# Reshaping a minibinder against a Campylobacterales receiver domain

The target is a cyclic-phosphate processing Receiver domain-containing protein from Campylobacterales, and the sequence shown may be one domain of it.

Target sequence: MRCMEWKLYLDDIRTPKDPTFVISRTVKDAQNLILTCGVPMFISFDHDLGMDNTLKVHPSGYDFAKWLVEMDMDGIISIPKNFTFIVHSANPVGAENIRIYLHTYMEFKYNEVKAQ

The starting binder, 94 residues long: MDKEERRLLFYFEVILSKMFKAKKKGYSFDEFIEVYGIDDDDFEFIFGKNEEAFEFFMEILKEISENKFTEDVKEYYRKKAFKFIKEIKKRENQ

The predicted pose of the binder on its target:
């Protein structure tokens, strides 16, 4: 069931000033929202999302970006052409990885001319 | 192109994009590997431990590291990868 257009803020601690963001504290919560409501028109990514109770690192914003692409390639979700995002993470390597992955995918999906 | 072929090409596009960004920043090949990395889990997931595919892509990345950065070079290697992927899939279907 699709929800109205929405914006997602993924961060384990911080809360955005814009109250219209839906906030997810883990990748799992973000995934559940998307599977229920569809892909948001905008995502603000953090990369480092903390640790669980066993001191194991939670899946990262980069893991989430990879999941988005996998689900779109499998046809389970559809990332719209007007989808945009930012990365608000202070981790420069993690942020760059998210940006390259998603920008490359959007170009690949919507500007690919070699599909058989 | 089937879904598996599209995924292989996409992953190659990601690797190429990382390499060309690293090259614009003046990183050496060793610095590229350290900072941007080719994630072994992603590589095995996509290529299924195919030694020929691994050797092919690593050779391409090394060739790019030794050459001048241009978008024409990126397009040349994109086409080369497409041809390689088609050939591997053709042999697997035999």
């Amino acid at each position: 069931m699709r929800c109205m257009e929405w914006k997602l803020y993924l961060d384990d601690i911080r809360t955005p000033k814009d109250p219209t963001f839906v906030i997810s504290r883990t990748v799992k919560d973000a995934q559940n929202l998307i599977l229920t409501c569809g892909v948001p028109m905008f995502i603000s990514f953090d990369h480092d999302l903390g640790m669980d109770n066993t001191l194991k690192v939670h899946p990262s914003g980069y893991d989430f970006a990879k999941w988005l692409v996998e689900m779109d390639m499998d046809g389970i979700i559809s990332i719209p052409k007007n989808f945009t995002f930012i990365v608000h993470s202070a981790n420069p390597v993690g942020a760059e990885n998210i940006r390259i992955y998603l920008h490359t995918y959007m170009e690949f999906k919507y500007n690919e001319v070699k599909a058989q | 192109m089937d879904k598996e072929e599209r995924r292989l090409l996409f992953y190659f596009e990601v690797i190429l994009s990382k390499m060309f960004k690293a090259k614009k920043k003046g990183y050496s090949f060793d610095e590229f590997i350290e900072v941007y990395g080719i994630d072994d889990d992603d590589f095995e997931f996509i290529f299924g431990k195919n030694e020929e595919a691994f050797e092919f892509f690593m050779e391409i990345l090394k060739e790019i590291s030794e050459n001048k950065f241009t978008e024409d070079v990126k397009e040349y290697y994109r086409k080369k990868a497409f041809k390689f992927i088609k050939e591997i899939k053709k042999r697997e279907n035999q």

The site lies on the target's helices. It includes the largely nonpolar side chains of V69, M73, I100, Y101, Y105 and F108, the polar T104, and charged residues such as K66, E70, E96 and E112. The binder meets it mainly through its first helix.

Nothing here is measured in a lab: structures and outcomes alike are computational predictions. Each design is made from the running best and compared with it. Substitutions are always in the binder.

## E13D

Q: The binder's E13 only grazes the target's T104 and F108. What happens when it is shortened to aspartate?

A: Predicted binding is about the same, and the starting design remains the running best. D13 keeps the charge and the same faint contacts, so length seems to matter little. Elsewhere, the binder's Y36 stops packing on the target's E96.

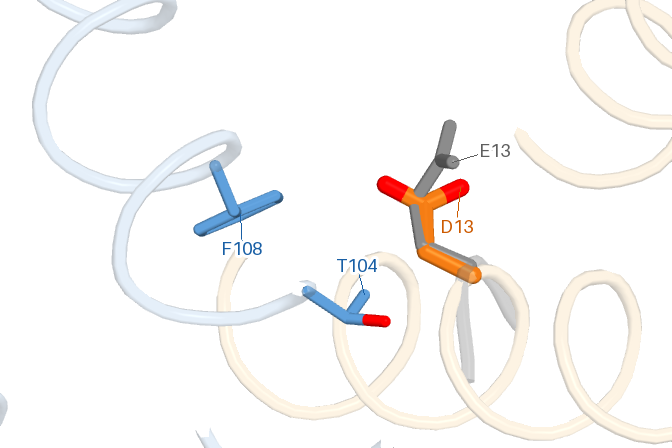
E13D beside the target's T104 and F108, with the old side chain gray, the new one orange and target residues blue. Throughout, dashed lines are the polar contacts of just the one model drawn; the text counts only contacts that most of the models share.

## L9I/F10Y/D39M/K86S

Q: L9 rests on the target's F108, and F10 nestles among its V69, M73, Y101, T104, Y105 and F108. D39 forms a salt bridge with the target's K66, while K86 has no lasting contact. How does replacing all four fare?

A: The design ranks far lower and is dropped, with no reliable bound structure predicted. Tyrosine may push a hydroxyl into a snug, mostly nonpolar pocket, but the other substitutions could share the blame.

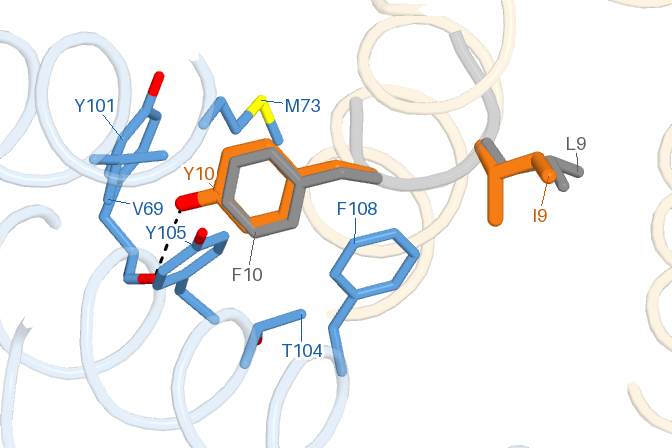
F10Y and L9I with the target's V69, M73, Y101, T104, Y105 and F108.

## E13D/S17N/D39V/F82H

Q: E13 brushes the target's T104 and F108, S17 hydrogen-bonds to T104, D39 pairs with K66, and F82 makes no steady contact. What do these substitutions do together?

A: They are predicted to strengthen binding, and all four enter the running best. D13 still touches lightly, N17's amide keeps the hydrogen bond, and neither V39 nor H82 holds onto the target. The binder's K3 gains a salt bridge to the target's D74. The old bridge from position 39 appears dispensable, but no single substitution can take the credit.

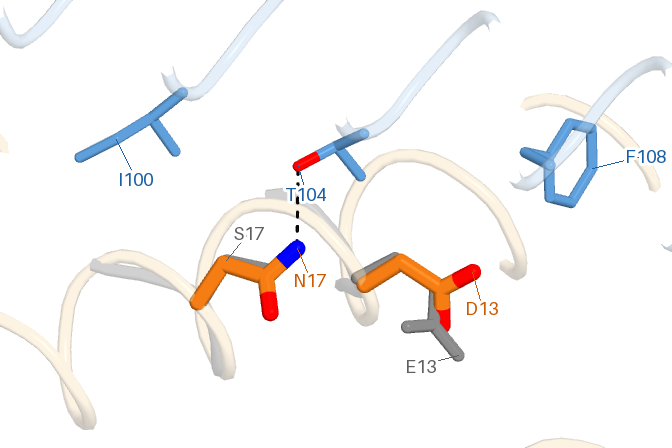
S17N and E13D near the target's I100, T104 and F108.

## R7H/L9Q/V14P/K21Q

Q: R7 packs on the target's E70 and M73 and forms salt bridges with E70 and D74. L9 lies against F108, V14 against Y101 and T104, and K21 against I100. What follows from changing these first-helix residues?

A: Predicted binding is far weaker, no dependable pose emerges, and the set is discarded. Proline is a plausible culprit because it breaks a helix's backbone hydrogen bonding, though it is not tested alone.

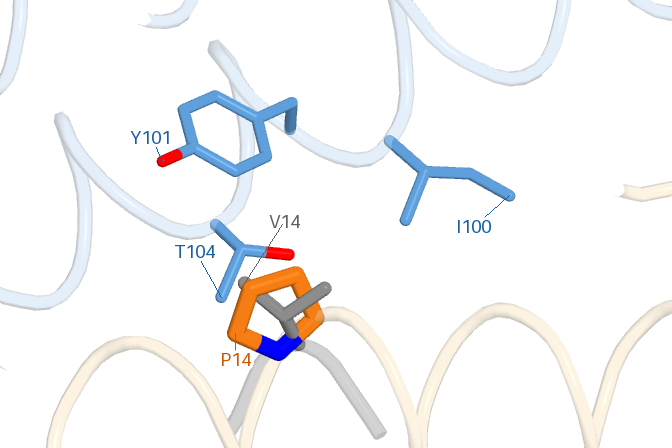
V14P with the target's I100, Y101 and T104.

## L9K

Q: L9 packs on the target's F108. What does a lysine do in its place?

A: The design ranks higher and becomes the running best. K9 still packs on F108. Its long carbon chain can probably cover the ring while its charged tip stays in water, though the unchanged contact does not itself explain the gain.

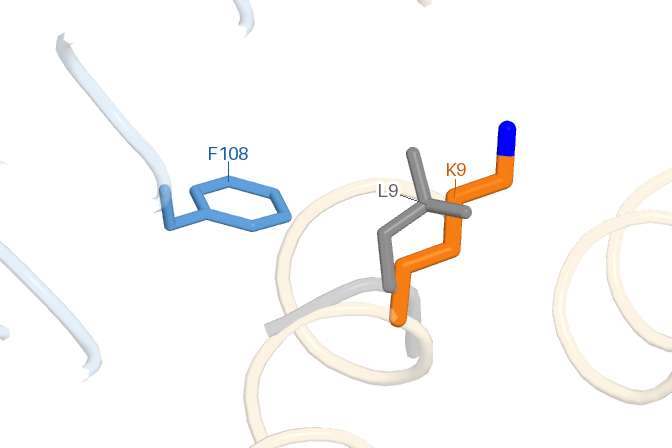
L9K next to the target's F108.

## D41G

Q: D41 sits in a binder loop with no steady hold on the target. What comes of making it glycine?

A: Predicted binding is stronger, and G41 is carried forward. It makes no stable contact itself, but the neighboring D40 now packs on the target's Y62 and hydrogen-bonds to N97, while the bridge from the binder's K3 to D74 disappears. Glycine's backbone freedom may let the loop turn in a way that brings D40 to the surface.

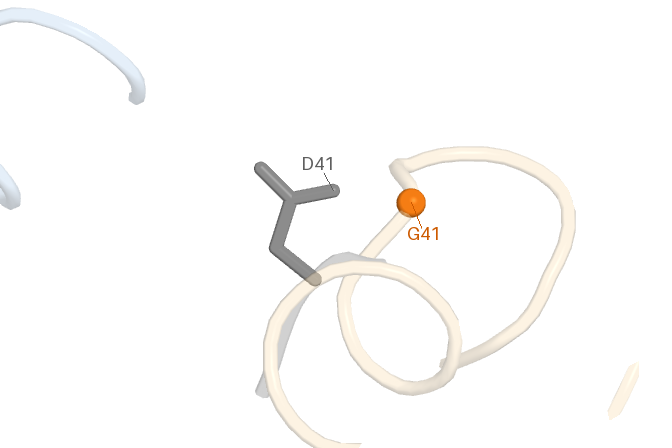
D41G, with the old binder laid onto the new pose and no target residue close enough to draw.

## R6L/R7Y/V14I/K18Y

Q: R6 packs on the target's F108 and pairs with E112, and R7 engages E70, M73 and D74. V14 meets Y101 and T104, while K18 hydrogen-bonds to Y62 and N97 and leans on I100. How do less polar or bulkier replacements fare?

A: They are predicted to weaken binding greatly and are not kept. L6 packs on M73 and F108, Y7 hydrogen-bonds to D74, and I14 and Y18 keep their predecessors' partners. However, both arginines' salt bridges vanish, as do the hydrogen bonds from the binder's Y11 to E70 and D40 to N97. The binder's K3 regains its bridge to D74. Lost charge pairing or crowding could be responsible.

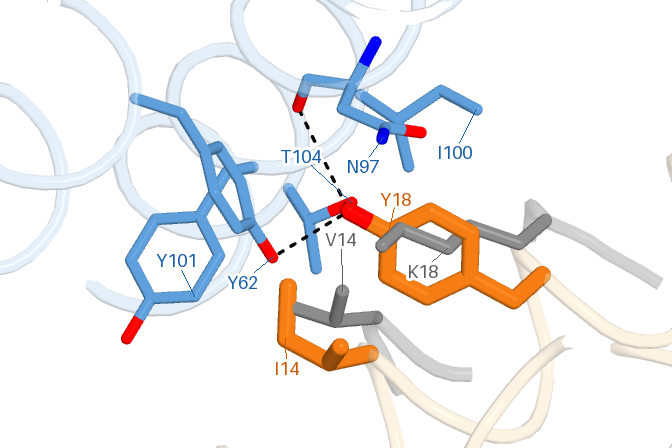
K18Y and V14I with the target's Y62, N97, I100, Y101 and T104.

## K21E

Q: In the running best, K21 forms a salt bridge with the target's E96 and packs on I100. What does reversing its charge do?

A: The ranking hardly moves, and K21 stays. E21 still packs on I100 but puts a negative charge near E96. The bridge apparently contributes little, perhaps because water screens the charges.

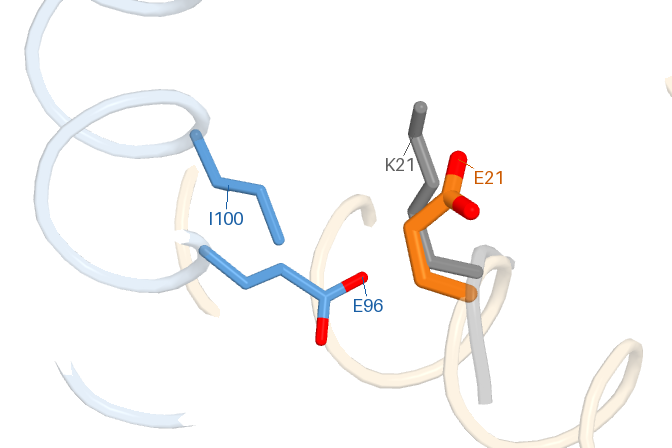
K21E beside the target's E96 and I100.

## D13R

Q: D13 has only glancing contact with the target's T104 and F108. How does a long, positive arginine compare?

A: This design ranks lower, so D13 remains. R13 packs on F108, but the binder's R6 loses its hold on E112, and F10 no longer packs on M73. The larger side chain may nudge the helix out of position, costing more than the new contact adds.

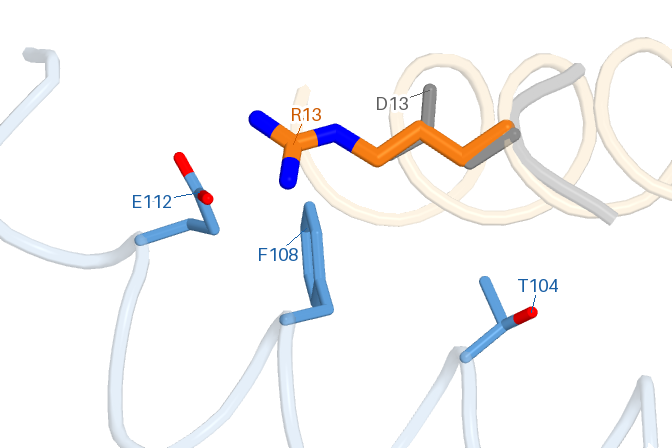
D13R with the target's T104, F108 and E112.

## Y27Q

Q: Y27 lies in a binder loop and has no lasting target contact. Does glutamine make a difference?

A: Predicted binding is essentially unchanged, and the substitution is left out. Q27 does not engage the target either, so the ring seems unimportant to the interface.

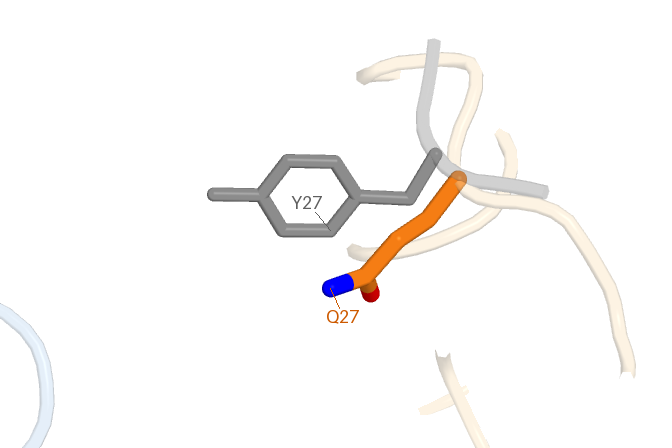
Y27Q, with no target residue near enough to draw.

## R6I/F10A/Y36A/D40Q

Q: R6 contacts the target's F108 and E112, and F10 fills the pocket lined by M73, Y101 and Y105. Y36 skims E96 and N97, while D40 meets Y62 and N97. What is the result of replacing them?

A: The design ranks far lower, yields no trustworthy complex and is set aside. Alanine would leave the pocket mostly empty, and isoleucine cannot form a salt bridge with E112. Either may matter, but their effects cannot be separated from the rest.

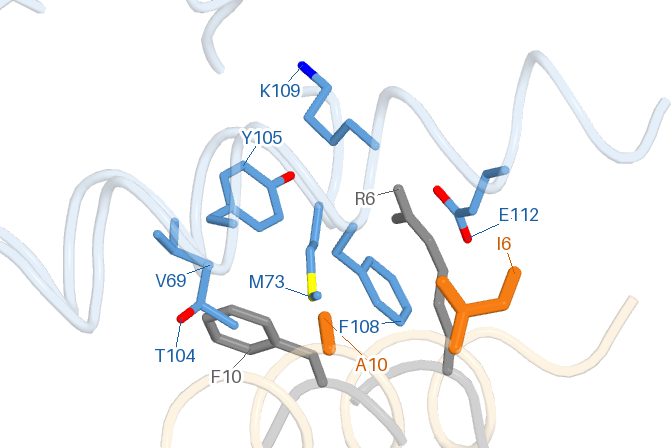
F10A and R6I laid onto the earlier design's pose, with target residues including M73, Y105, F108 and E112.

## G48A

Q: G48, in the binder's third helix, makes no steady target contact. What does adding a methyl group do?

A: The design ranks about level, and G48 is retained. A48 also stays clear of the target. Alanine generally suits helices better than glycine, but no benefit shows here.

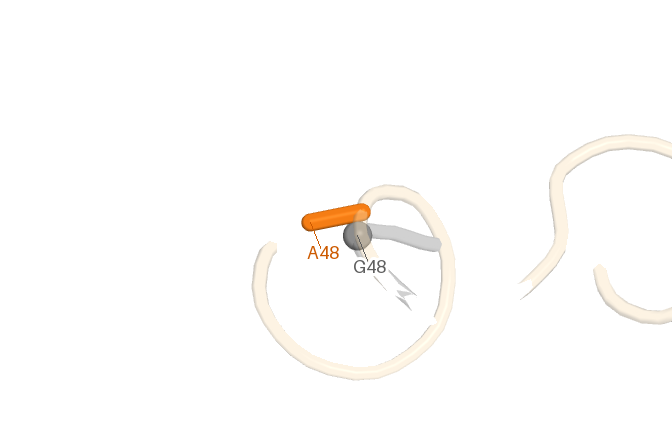
G48A, with no target residue within drawing range.

## V14H/Y36A/F45A/I88V

Q: V14 packs on the target's Y101 and T104, and Y36 just reaches E96 and N97. F45 and I88 have no regular target partners. How does this combination fare?

A: Predicted binding is much weaker, and the running best stands. H14 touches Y101 but not T104, and the other new residues make no steady contact. The binder's R6 also stops packing on F108 and E112, and R7 loses its hydrogen bond to the E70 backbone. Histidine may fit poorly, or removing large side chains may loosen the binder's fold.

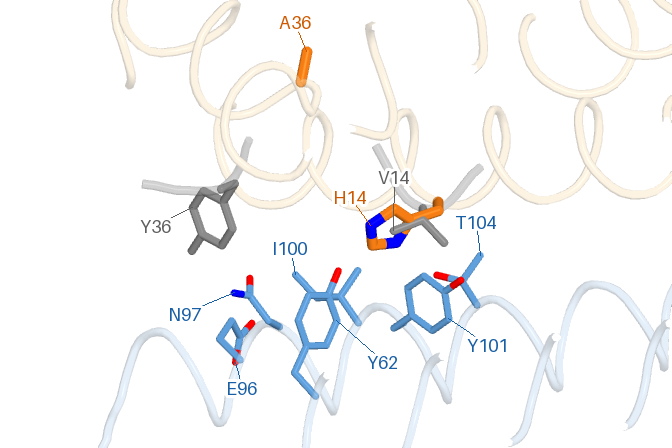
V14H and Y36A with target residues including E96, N97, Y101 and T104.

## K9L/Y36A/F45A/V73T

Q: K9 rests on the target's F108, Y36 grazes E96 and N97, and the binder's F45 and V73 have no stable target contact. What happens when leucine returns alongside the other substitutions?

A: The set is predicted to weaken binding sharply and is dropped. L9 packs on F108, while A36, A45 and T73 stay off the target. The binder's R6 loses E112, and R7 again loses its backbone hydrogen bond to E70. Undoing L9K probably costs something. Y36A/F45A is shared with the previous design, suggesting that these aromatics support the fold, though neither is isolated.

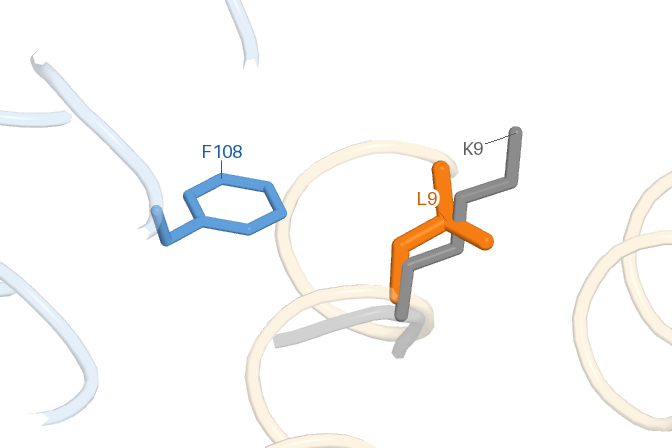
K9L against the target's F108.

## R78S

Q: R78, in the binder's fifth helix, makes only marginal contact with the target's N111. What does serine do there?

A: Predicted binding is weaker, so R78 stays. S78 has no steady contact, and the binder's R7 loses its hydrogen bond to the E70 backbone. Such small changes do not fully explain the result. Serine's lower helix preference or the lost charge may contribute.

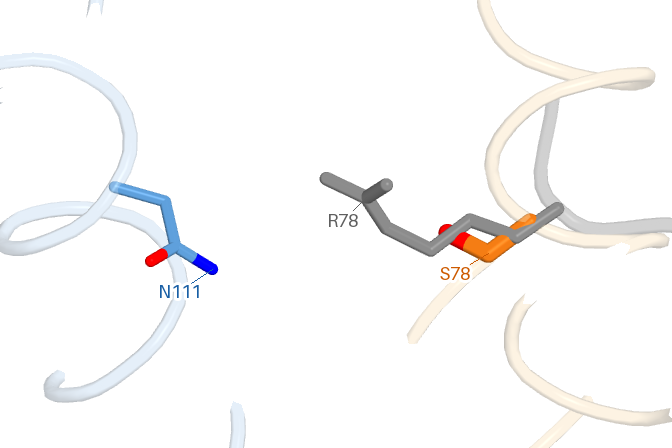
R78S near the target's N111.

## R7N

Q: R7 forms salt bridges with the target's E70 and D74, hydrogen-bonds to the E70 backbone and packs on M73. How does a short, neutral asparagine compare?

A: The two designs rank about equally, and R7 is kept. N7 retains only the M73 contact. The binder's R6 gives up its bridge to E112 and gains a hydrogen bond to the M73 backbone. That rearrangement may compensate, or these salt bridges may be worth less than they look.

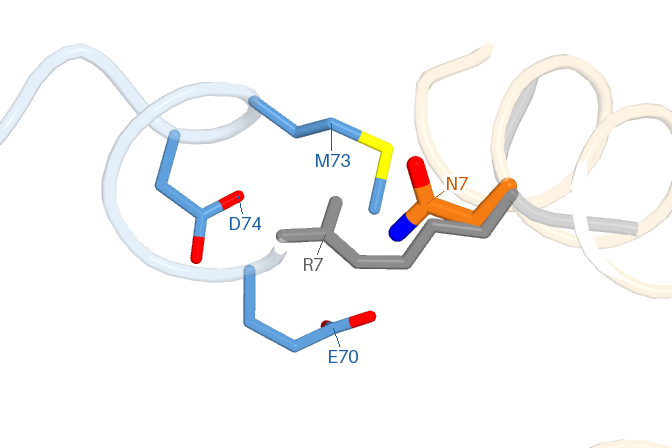
R7N with the target's E70, M73 and D74.

## F10R

Q: F10 sits among the target's V69, M73, Y101, T104, Y105 and F108. What is the effect of arginine here?

A: The design ranks far lower and is not adopted, and no credible pose is found. Burying a charge in a mostly nonpolar pocket is the likely cost. This lone substitution points to F10 as an anchor, consistent with the designs containing F10Y and F10A.

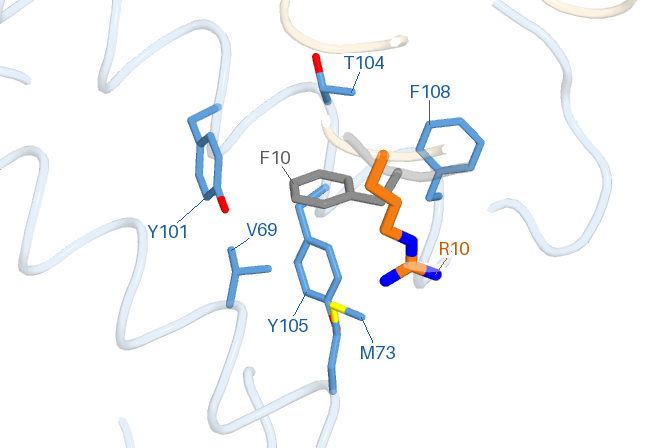
F10R with the target's V69, M73, Y101, T104, Y105 and F108.

## R7L/D13H/K21F/D42E

Q: R7 engages the target's E70, M73 and D74, D13 brushes T104 and F108, and K21 meets E96 and I100. D42 packs on and hydrogen-bonds to Y62 and forms a salt bridge with K66. What comes of replacing all four?

A: Predicted binding is weaker, and none is carried forward. L7 keeps only M73, H13 packs on T104 and E107, F21 packs on E96 and I100, and E42 keeps only the Y62 hydrogen bond. The binder's R6 also stops packing on F108 and E112, despite new contacts elsewhere. Since positions 7 and 21 each tolerate losing their salt bridges, bulk at 13 or the lost K66 bridge may matter more, but this is uncertain.

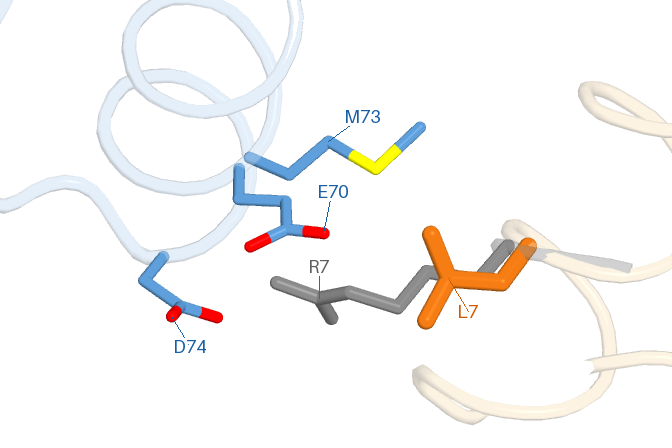
R7L beside the target's E70, M73 and D74.

## The final design

The overall best carries L9K/E13D/S17N/D39V/D41G/F82H. It ranks far higher than the start, and its interface is predicted with confidence.

Final sequence: MDKEERRLKFYFDVILNKMFKAKKKGYSFDEFIEVYGIVDGDFEFIFGKNEEAFEFFMEILKEISENKFTEDVKEYYRKKAHKFIKEIKKRENQ

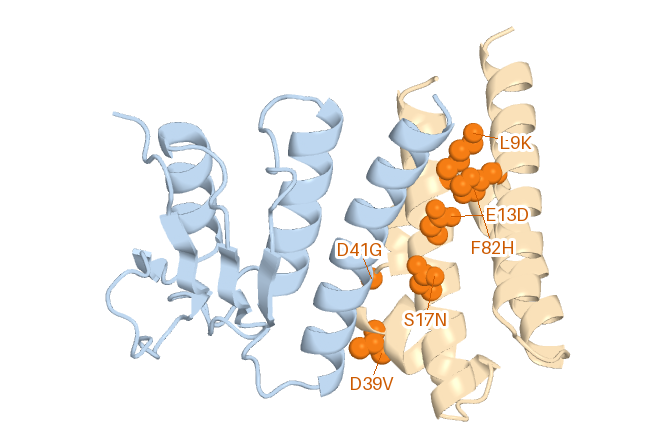
The whole final complex, with the target pale blue, the binder pale orange and side chains that differ from the start as orange spheres.

## What this target wants from a binder

The predictions favor an intact first helix with phenylalanine at binder position 10, seated in the target's pocket of V69, M73, Y101, T104, Y105 and F108. Around it, they favor lysine over leucine at 9 and a compact acidic residue at 13. The best design also has a small nonpolar V14 against the target's Y101 and T104, and a polar N17 hydrogen-bonding to T104.

Further along, the binder's K18, D40 and D42 form hydrogen bonds at the target's Y62 and N97, and D42 pairs with K66. Glycine at 41 appears to help position D40. The binder's R6, R7 and K21 face the target's acidic residues, but positions 7 and 21 tolerate losing their positive charge one at a time.

The predictions argue against arginine at 10 or 13 and serine at 78. With less certainty, because these come only in combinations, they also disfavor tyrosine or alanine at 10, proline or larger residues at 14, and removing both Y36 and F45.